Variants of a nanobody against a Pseudomonas filamentous hemagglutinin domain

The starting design is a nanobody (VHH) modelled against a filamentous hemagglutinin N-terminal domain-containing protein from Pseudomonas. All structures and outcomes described here are computed predictions, and none comes from an experiment.

Target sequence: GSGLSHNKFSDYNVGQQGVILNNATGRTQETQLGGIILGNPNLGGRAANVILNEVNGGSPSQLKGYTEVAGQSAHVIVANPYGVSCNGCGFINTPKATLTTGKPVVRV

Starting nanobody: QLQLVESGGGLVQAGGSLRLSCTASGSAHFMGWFRQGPGKEREFVAVINVDRGDTYYVDSVKGRFTISRDNAKNTLYLQMNSLKSEDTAVYYCAASESPGIAYNYWGKGTRVTVSS

The predicted pose of the binder on its target:
Amino acid sequence: GSGLSHNKFSDYNVGQQGVILNNATGRTQETQLGGIILGNPNLGGRAANVILNEVNGGSPSQLKGYTEVAGQSAHVIVANPYGVSCNGCGFINTPKATLTTGKPVVRV
Amino acid sequence: QLQLVESGGGLVQAGGSLRLSCTASGSAHFMGWFRQGPGKEREFVAVINVDRGDTYYVDSVKGRFTISRDNAKNTLYLQMNSLKSEDTAVYYCAASESPGIAYNYWGKGTRVTVSS
């Protein structure tokens, strides 16, 4: 399949405590930032290859801590047309991260 | 934007009990408790799936702590029994509004001190 997890937010920020994107297909998943989490039931047994975080609420995104992908590693995209800033940000368990002001176009 | 406010912390003797509360400003999908002792890293304590009621606990608190939720009040509880000195920490409530993100909202914490 496409392997895309598409999250839509009015606001998206990452504080010093970090954020965990849930790409875990099991009942539980260990994480570096948050210990044990429950898996994401919406994955239908198949983890995403790309996690797209589309932000549309009119405020820029401030990334001041780590973003962790829990479970299978995935490309993380943060798309916010009002801006994305990284000041001390980082990523755990991702092959690459894309921070963009472009509007995403998703083809099925 | 979800806001979380903890309460219920305090000083308690070893063997005693304490109930923590966390009121959320809106709907959440996962809610959980974490703690950070002096000079230590934050560690997981317990989590609940709000919709399904599934729970999970770190081994050190199993049988002593119970996580629960009052859906009508958007309030998460942590009942802590048989408290030990090693349970001393600032306890944080954490939540996510969707199953795709874990713990993207955090409270300011409530302090629990367990004395001998």
């Amino acid at each position: 399949g496409s392997g895309l997890s598409h999250n839509k937010f009015s606001d998206y920020n990452v504080g010093q405590q970090g954020v965990i994107l849930n790409n875990a297909t099991g009942r539980t998943q260990e994480t570096q930032l948050g210990g044990i989490i429950l898996g994401n039931p919406n994955l239908g047994g198949r983890a995403a290859n790309v996690i797209l975080n589309e932000v549309n609420g009119g405020s820029p995104s401030q990334l001041k801590g780590y973003t962790e992908v829990a479970g299978q590693s995935a490309h993380v995209i943060v798309a916010n047309p009002y801006g994305v800033s990284c000041n001390g940000c980082g990523f755990i368990n991702t092959p690459k991260a894309t921070l963009t002001t472009g509007k995403p176009v998703v083809r099925v | 934007q979800l806001q979380l406010v903890e309460s219920g912390g305090g000083l308690v003797q070893a063997g005693g009990s304490l109930r923590l509360s966390c009121t959320a400003s809106g709907s959440a999908h996962f809610m959980g408790w974490f703690r950070q002792g002096p000079g230590k890293e934050r560690e997981f304590v317990a989590v609940i799936n709000v919709d399904r009621g599934d729970t999970y606990y770190v081994d050190s608190v199993k049988g002593r702590f119970t996580i629960s939720r009052d859906n009508a009040k958007n309030t998460l509880y942590l009942q802590m029994n048989s408290l030990k000195s090693e349970d001393t920490a600032v306890y944080y409530c954490a939540a996510s509004e969707s199953p795709g993100i874990a713990y993207n909202y955090w409270g300011k914490g409530t302090r629990v001190t367990v004395s001998s």

Residues are numbered sequentially along each chain, not by an antibody scheme. The nanobody's third binding loop, CDR3, lies along a target strand, where Gly100 and Ala102 form main-chain hydrogen bonds with target Asn22 and Ile20. Ile101 rests on target Phe9 and Leu21, and Tyr103 on target Gly34 and Ile37. Nearby, the nanobody's Phe30, Phe44, Val47 and Tyr56 cover a nonpolar patch formed by target Ile36 and Leu38. This is the first working design.

Mutant 1 has tyrosine in place of Gly100, whose backbone pairs with that of target Asn22. It ranks better and becomes the working design. The hydrogen bond survives, and the ring lies against target Asn40 and Asn42, although the nanobody's Trp106 leaves target Gln17. The gain probably comes from covering surface that glycine cannot reach.

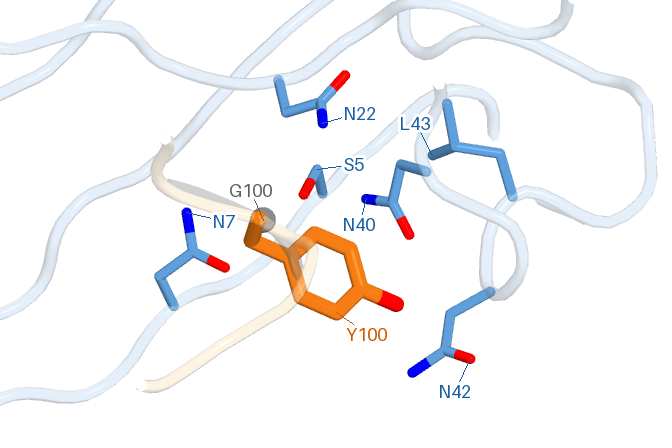
Tyrosine (new, orange) in place of Gly100 (old, gray), with target residues including Asn22, Asn40 and Asn42 in blue. Throughout, dashed lines are the polar contacts of just the one model drawn; the discussion ignores those that don't recur across predictions.

Mutant 2 has valine in place of Asp54, which only grazes target Leu38. The ranking is about the same, and aspartate stays. Valine is just as marginal to the leucine, so its nonpolar side chain seems to find little to bury.

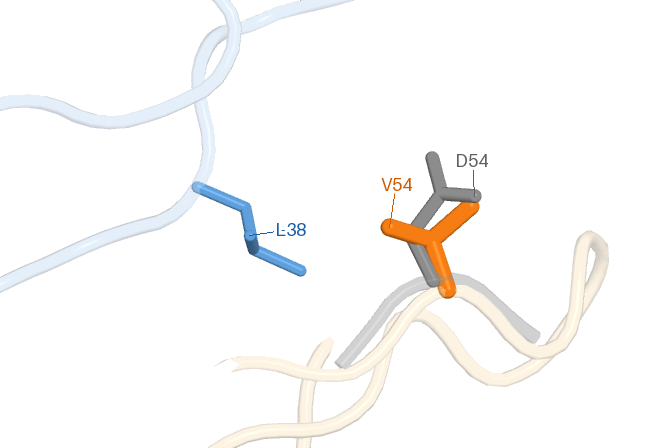
Valine in place of Asp54, with target Leu38.

Mutant 3 puts leucine in place of Tyr103, which lies on target Ile37 and hydrogen-bonds to the backbone of target Ile36. It comes out far behind in the prediction and is dropped. Leucine reaches target Ile20 but keeps neither earlier contact, suggesting that the site favors a broad ring with a polar tip.

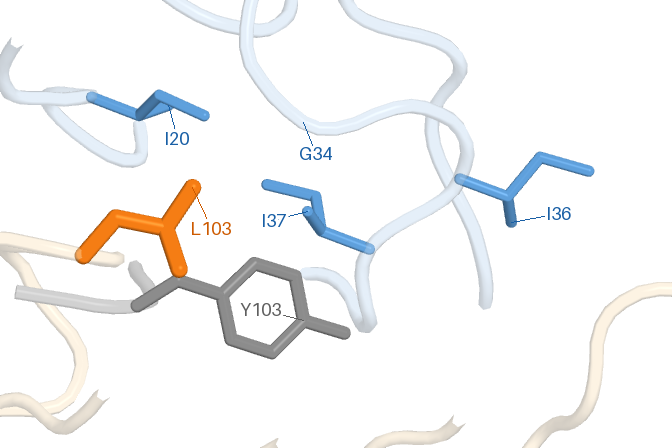
Leucine in place of Tyr103, with target Ile20, Ile36 and Ile37.

Mutant 4 carries valine in place of Ile48, a residue at the fringe of target Leu38. The prediction hardly moves, so isoleucine remains. Valine is equally peripheral, and a renewed contact between the nanobody's Trp106 and target Gln17 brings no evident advantage.

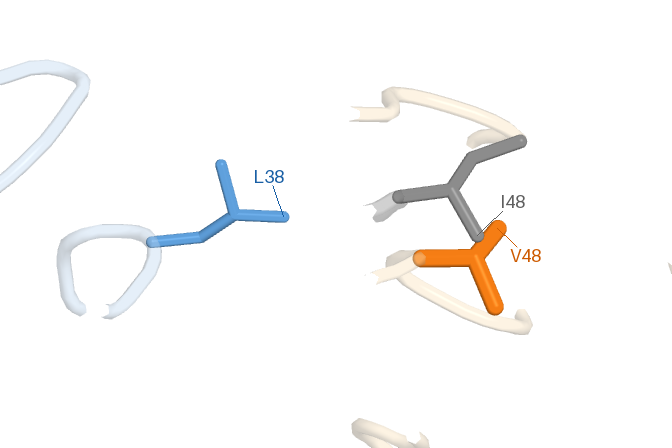
Valine in place of Ile48, with target Leu38.

Mutant 5 has glutamate in place of Asp54, which skims target Leu38. It ranks level with the working design and is not kept. The longer side chain forms a salt bridge with target Arg27, but such pairs can cost about as much in lost hydration and freedom as they return.

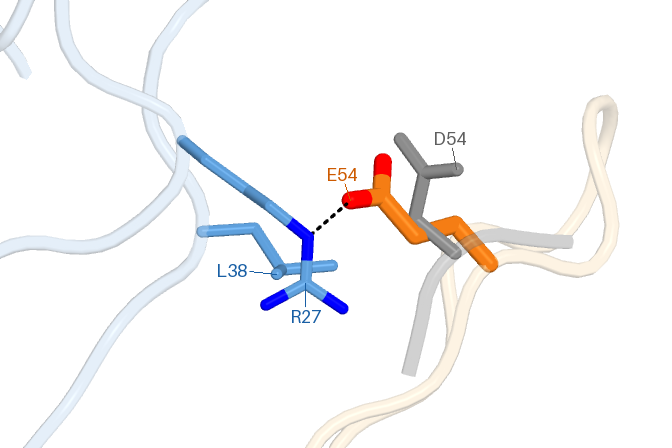
Glutamate in place of Asp54, with target Arg27 and Leu38.

Mutant 6 combines glycine in place of Tyr100 with glutamine in place of Asn104. The tyrosine ring covers target Asn40 and Asn42, while residue 104 has no lasting contact. This mutant is more likely to bind, by the model, and both mutations are carried forward. Gly100 retains the backbone bond, and Gln104 brushes target Phe9 and Val19. Contacts shift along the loop: Ile101 gains target Val19 and Tyr103 gains target Gly34, while Ala102 loses target Ile37. Only Gln104 now differs from the start, so it appears helpful, perhaps by adjusting how the loop sits. Whether removing the tyrosine also helps is untested.

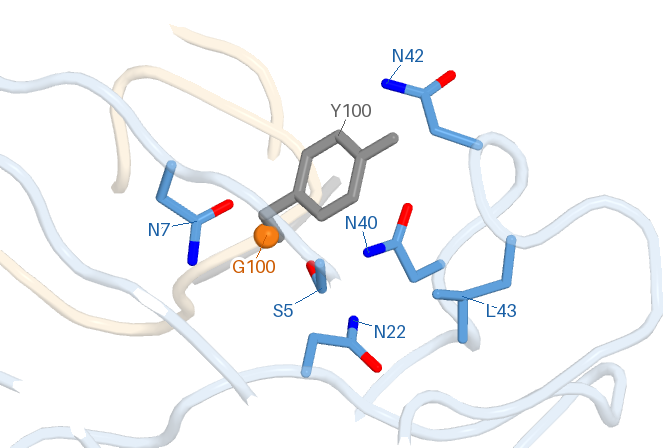
Glycine in place of Tyr100, with target Asn22, Asn40 and Asn42.

Mutant 7 puts glutamate in place of Phe30, whose ring rests on target Leu38. It ranks about the same, and phenylalanine stays. Glutamate makes only glancing contact with target Ile37 and Leu38, which implies that the ring's packing is dispensable.

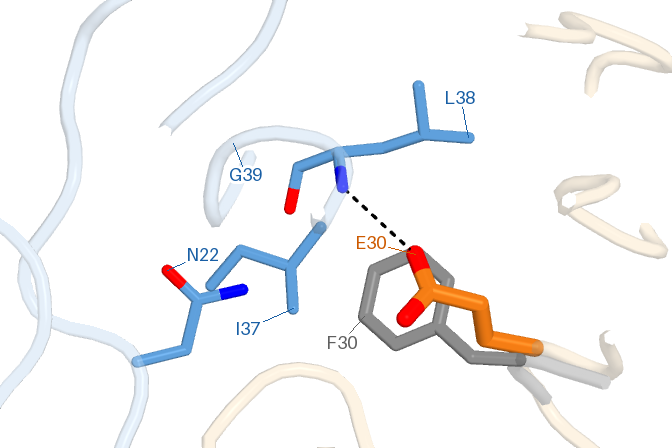
Glutamate in place of Phe30, with target Ile37 and Leu38.

Mutant 8 has isoleucine in place of Thr55 and proline in place of Ile101. The threonine's backbone hydrogen-bonds to target Arg27, and Ile101 sits against target Phe9, Val19 and Leu21. The pair ranks far worse and is discarded. The nanobody shifts, Ile55 makes no stable contact, and Pro101 lies by target Asn22 and Asn40, with which Pro99 loses its hydrogen bonds. Proline lacks an amide hydrogen and restricts the backbone, so it may disturb the strand pairing, but the two mutations cannot be judged separately.

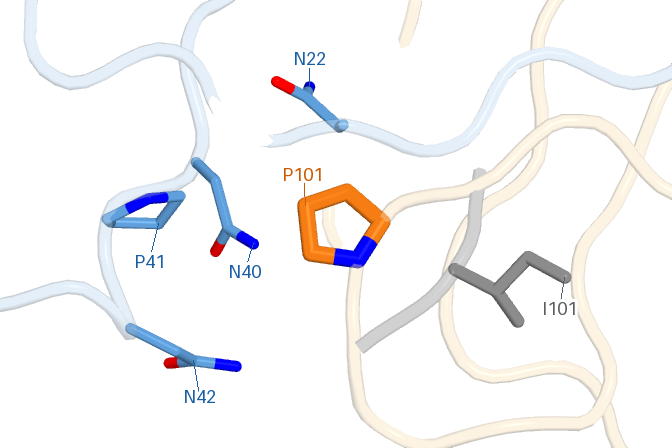
Proline in place of Ile101, with the old binder laid onto the new pose near target Asn22 and Asn40.

Mutant 9 carries methionine in place of Gln104, which lightly touches target Phe9 and Val19. It comes out behind, and glutamine is retained. Methionine settles against target Tyr12 and Val19, but Ile101 loses that valine, and Tyr103 loses both target Gly34 and its hydrogen bond to target Ile36. The new packing seems to come at its neighbors' expense, despite some gains elsewhere.

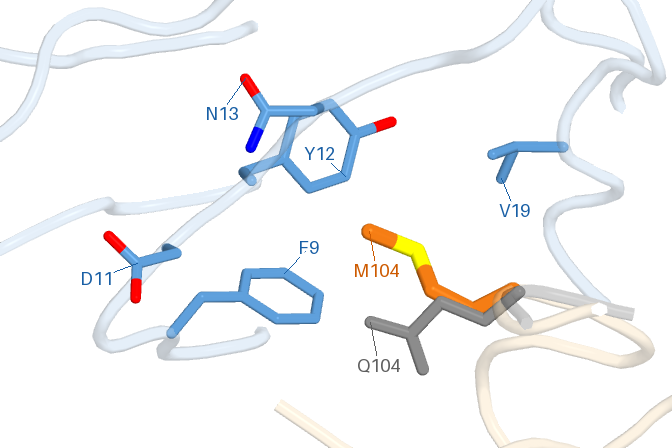
Methionine in place of Gln104, with target Phe9, Tyr12 and Val19.

Mutant 10 has lysine in place of Asp54, at the edge of target Leu38, and tryptophan in place of Tyr56, which lies on target Thr28 and Ile36. It is far less likely to bind, by the model, and is set aside. No reliable pose emerges. Lysine might repel target Arg27, or tryptophan might be too bulky, but neither idea is tested alone.

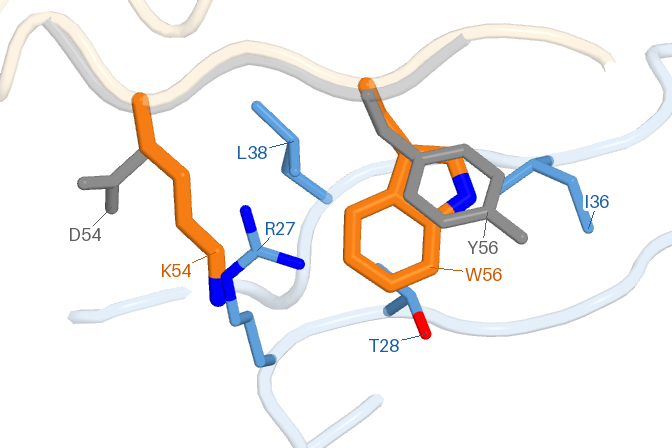
Lysine in place of Asp54 and tryptophan in place of Tyr56, laid onto the earlier pose beside target Arg27, Thr28, Ile36 and Leu38.

Mutant 11 pairs aspartate in place of Tyr56 with tryptophan in place of Ala102. The tyrosine covers target Thr28 and Ile36, and the alanine both touches target Ile20 and pairs with its backbone. The mutant falls far behind and is not kept. Trp102 preserves the backbone bond but leans on target Asn22 and Leu38, and Asp56 also meets that leucine. In the shifted pose, the nanobody's Phe30, Arg52 and Thr55 lose contacts. Crowding at 102, charge beside the nonpolar patch, or both could be responsible.

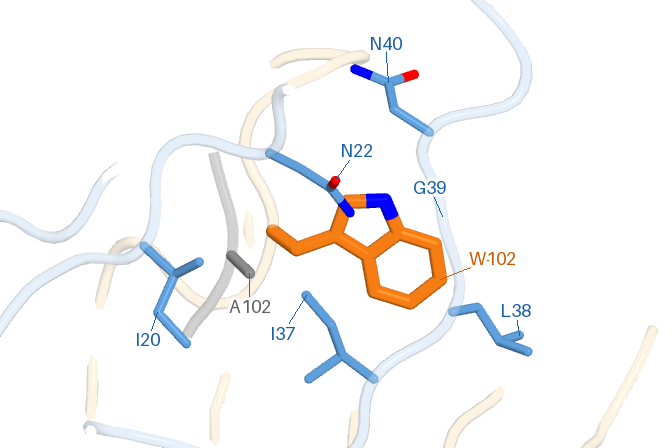
Tryptophan in place of Ala102, with target Ile20, Asn22 and Leu38.

Mutant 12 puts glutamine in place of Tyr103, which now contacts target Ile20, Gly34 and Ile37 and bonds to the backbone of target Ile36. It ranks far worse, so tyrosine stays. The model cannot place this nanobody with confidence. Together with the leucine mutant, this suggests that neither a polar nor an aliphatic side chain replaces what tyrosine supplies.

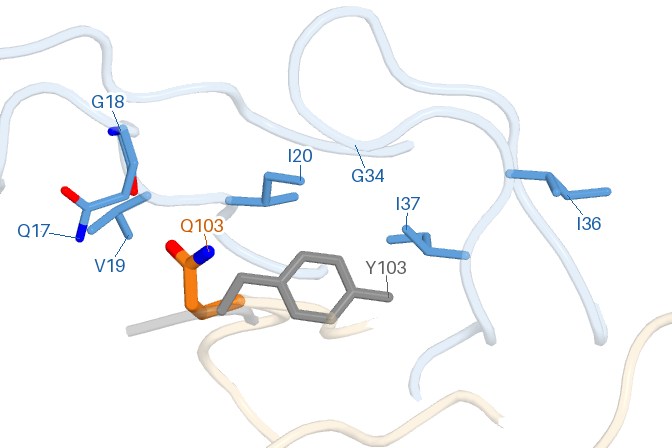
Glutamine in place of Tyr103, with target Ile20, Gly34, Ile36 and Ile37.

Mutant 13 has tyrosine in place of His29, which just reaches target Pro41. It comes out far ahead in the prediction and becomes the working design. Tyr29 lies against that proline, which the nanobody's Pro99 gives up, and Ala102 regains target Ile37. Electron-rich aromatic rings stack well on proline, a plausible source of the gain.

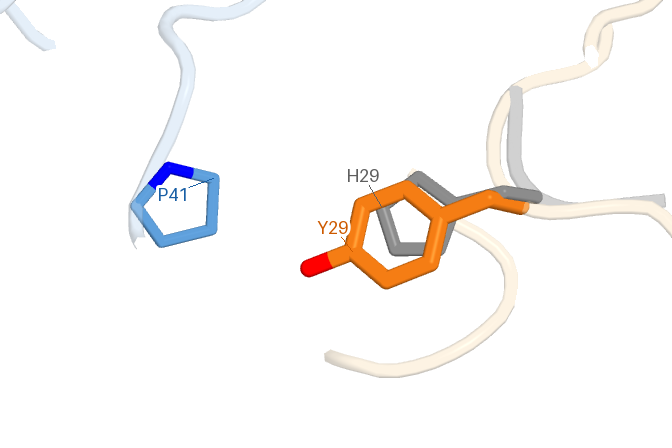
Tyrosine in place of His29, with target Pro41.

Mutant 14 carries tyrosine in place of Phe30, the ring on target Leu38. It ranks worse and is dropped. Tyrosine keeps that contact and adds hydrogen bonds to target Asn22 and the backbone of target Leu38 and Gly39, while Ala102 loses target Ile37. The new bonds may not repay the cost of stripping water from the hydroxyl and fitting it beside CDR3.

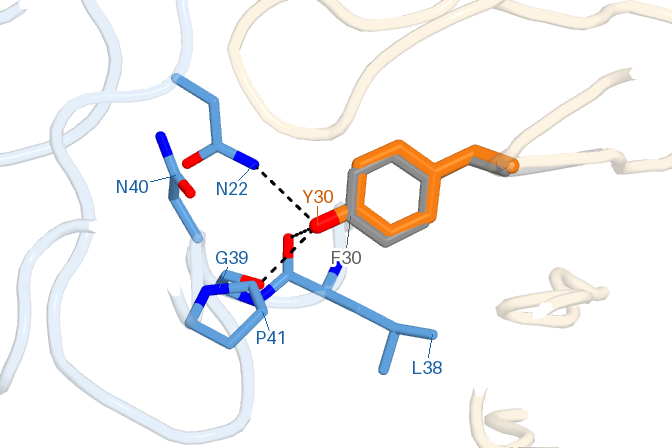
Tyrosine in place of Phe30, with target Asn22, Leu38 and Gly39.

Mutant 15 has lysine in place of Tyr105, which makes no persistent contact with the target. By the model it is far less likely to bind, and tyrosine remains. Lysine makes no lasting contact either, so the interface does not explain the result. The ring may support the shape of CDR3.

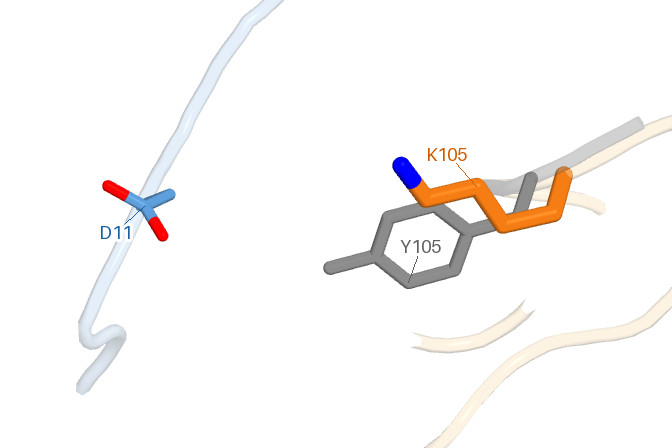
Lysine in place of Tyr105, with target Asp11.

Mutant 16 puts serine in place of Arg52, which leans on target Pro41. The ranking is essentially unchanged, and arginine stays. Serine has no regular partner, but the nanobody's Pro99 returns to target Pro41 and Asp54 forms a salt bridge with target Arg27, possibly offsetting the loss.

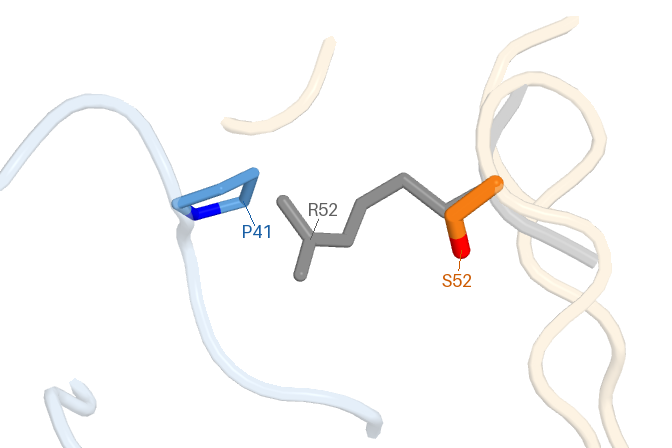
Serine in place of Arg52, with target Pro41.

Mutant 17 has valine in place of Tyr56, which covers target Thr28 and Ile36. It comes out about even and is not adopted. Valine keeps both contacts and adds target Leu38, while Asp54 engages target Arg27 and Leu38. A smaller nonpolar side chain therefore appears sufficient at 56.

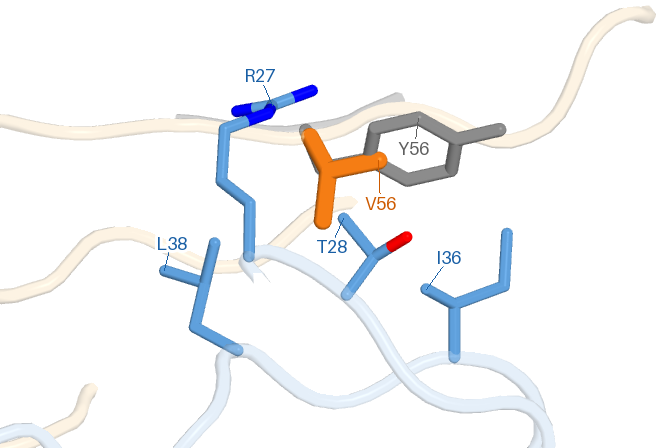
Valine in place of Tyr56, with target Arg27, Thr28, Ile36 and Leu38.

Mutant 18 carries methionine in place of Phe30, which rests against target Leu38. It ranks about the same, leaving the working design unchanged. Methionine covers the same leucine, further evidence that this position does not need a ring.

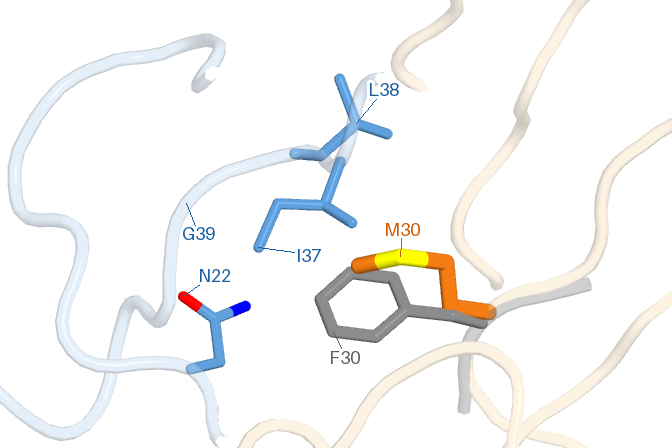
Methionine in place of Phe30, with target Asn22, Ile37 and Leu38.

The best design overall is mutant 13, which differs from the start by tyrosine in place of His29 and glutamine in place of Asn104. It ranks far better than the starting design, and its interface is predicted with confidence.

Final nanobody: QLQLVESGGGLVQAGGSLRLSCTASGSAYFMGWFRQGPGKEREFVAVINVDRGDTYYVDSVKGRFTISRDNAKNTLYLQMNSLKSEDTAVYYCAASESPGIAYQYWGKGTRVTVSS

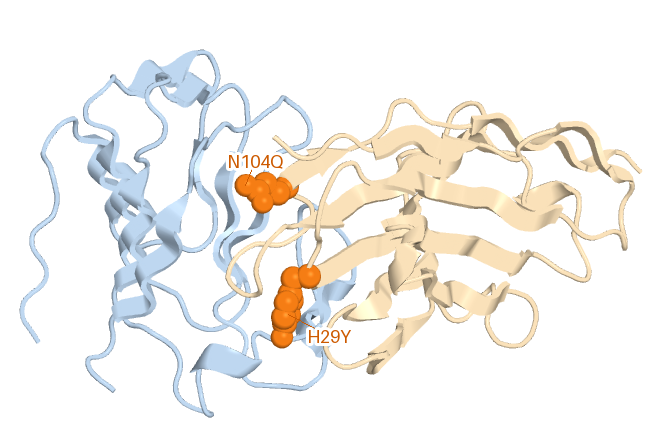
The final complex, with the target pale blue, the nanobody pale orange, and its changed side chains, Tyr29 and Gln104, as orange spheres.

Against this target, the predictions favor a CDR3 whose backbone pairs with target Ile20 and Asn22. In the best design, Ile101 covers target Phe9, Val19 and Leu21, a small alanine occupies 102, and Tyr103 provides both packing and a hydrogen bond to the backbone of target Ile36. The predictions also favor tyrosine at 29 against target Pro41, glutamine at 104, and tyrosine over lysine at 105. Other nanobody positions allow more choice: 100 keeps its backbone bond as glycine or tyrosine, 56 accepts tyrosine or valine, 30 accepts phenylalanine, methionine or glutamate, and the single mutations at 48, 52 and 54 matter little.

The mutations to avoid, by the model, are leucine or glutamine at 103, lysine at 105, methionine at 104 and tyrosine at 30. Proline at 101, tryptophan at 102, and tryptophan or aspartate at 56 are suspect, though each is tested only alongside another mutation, as are lysine at 54 and isoleucine at 55. An added hydrogen bond or salt bridge does not by itself improve predicted binding.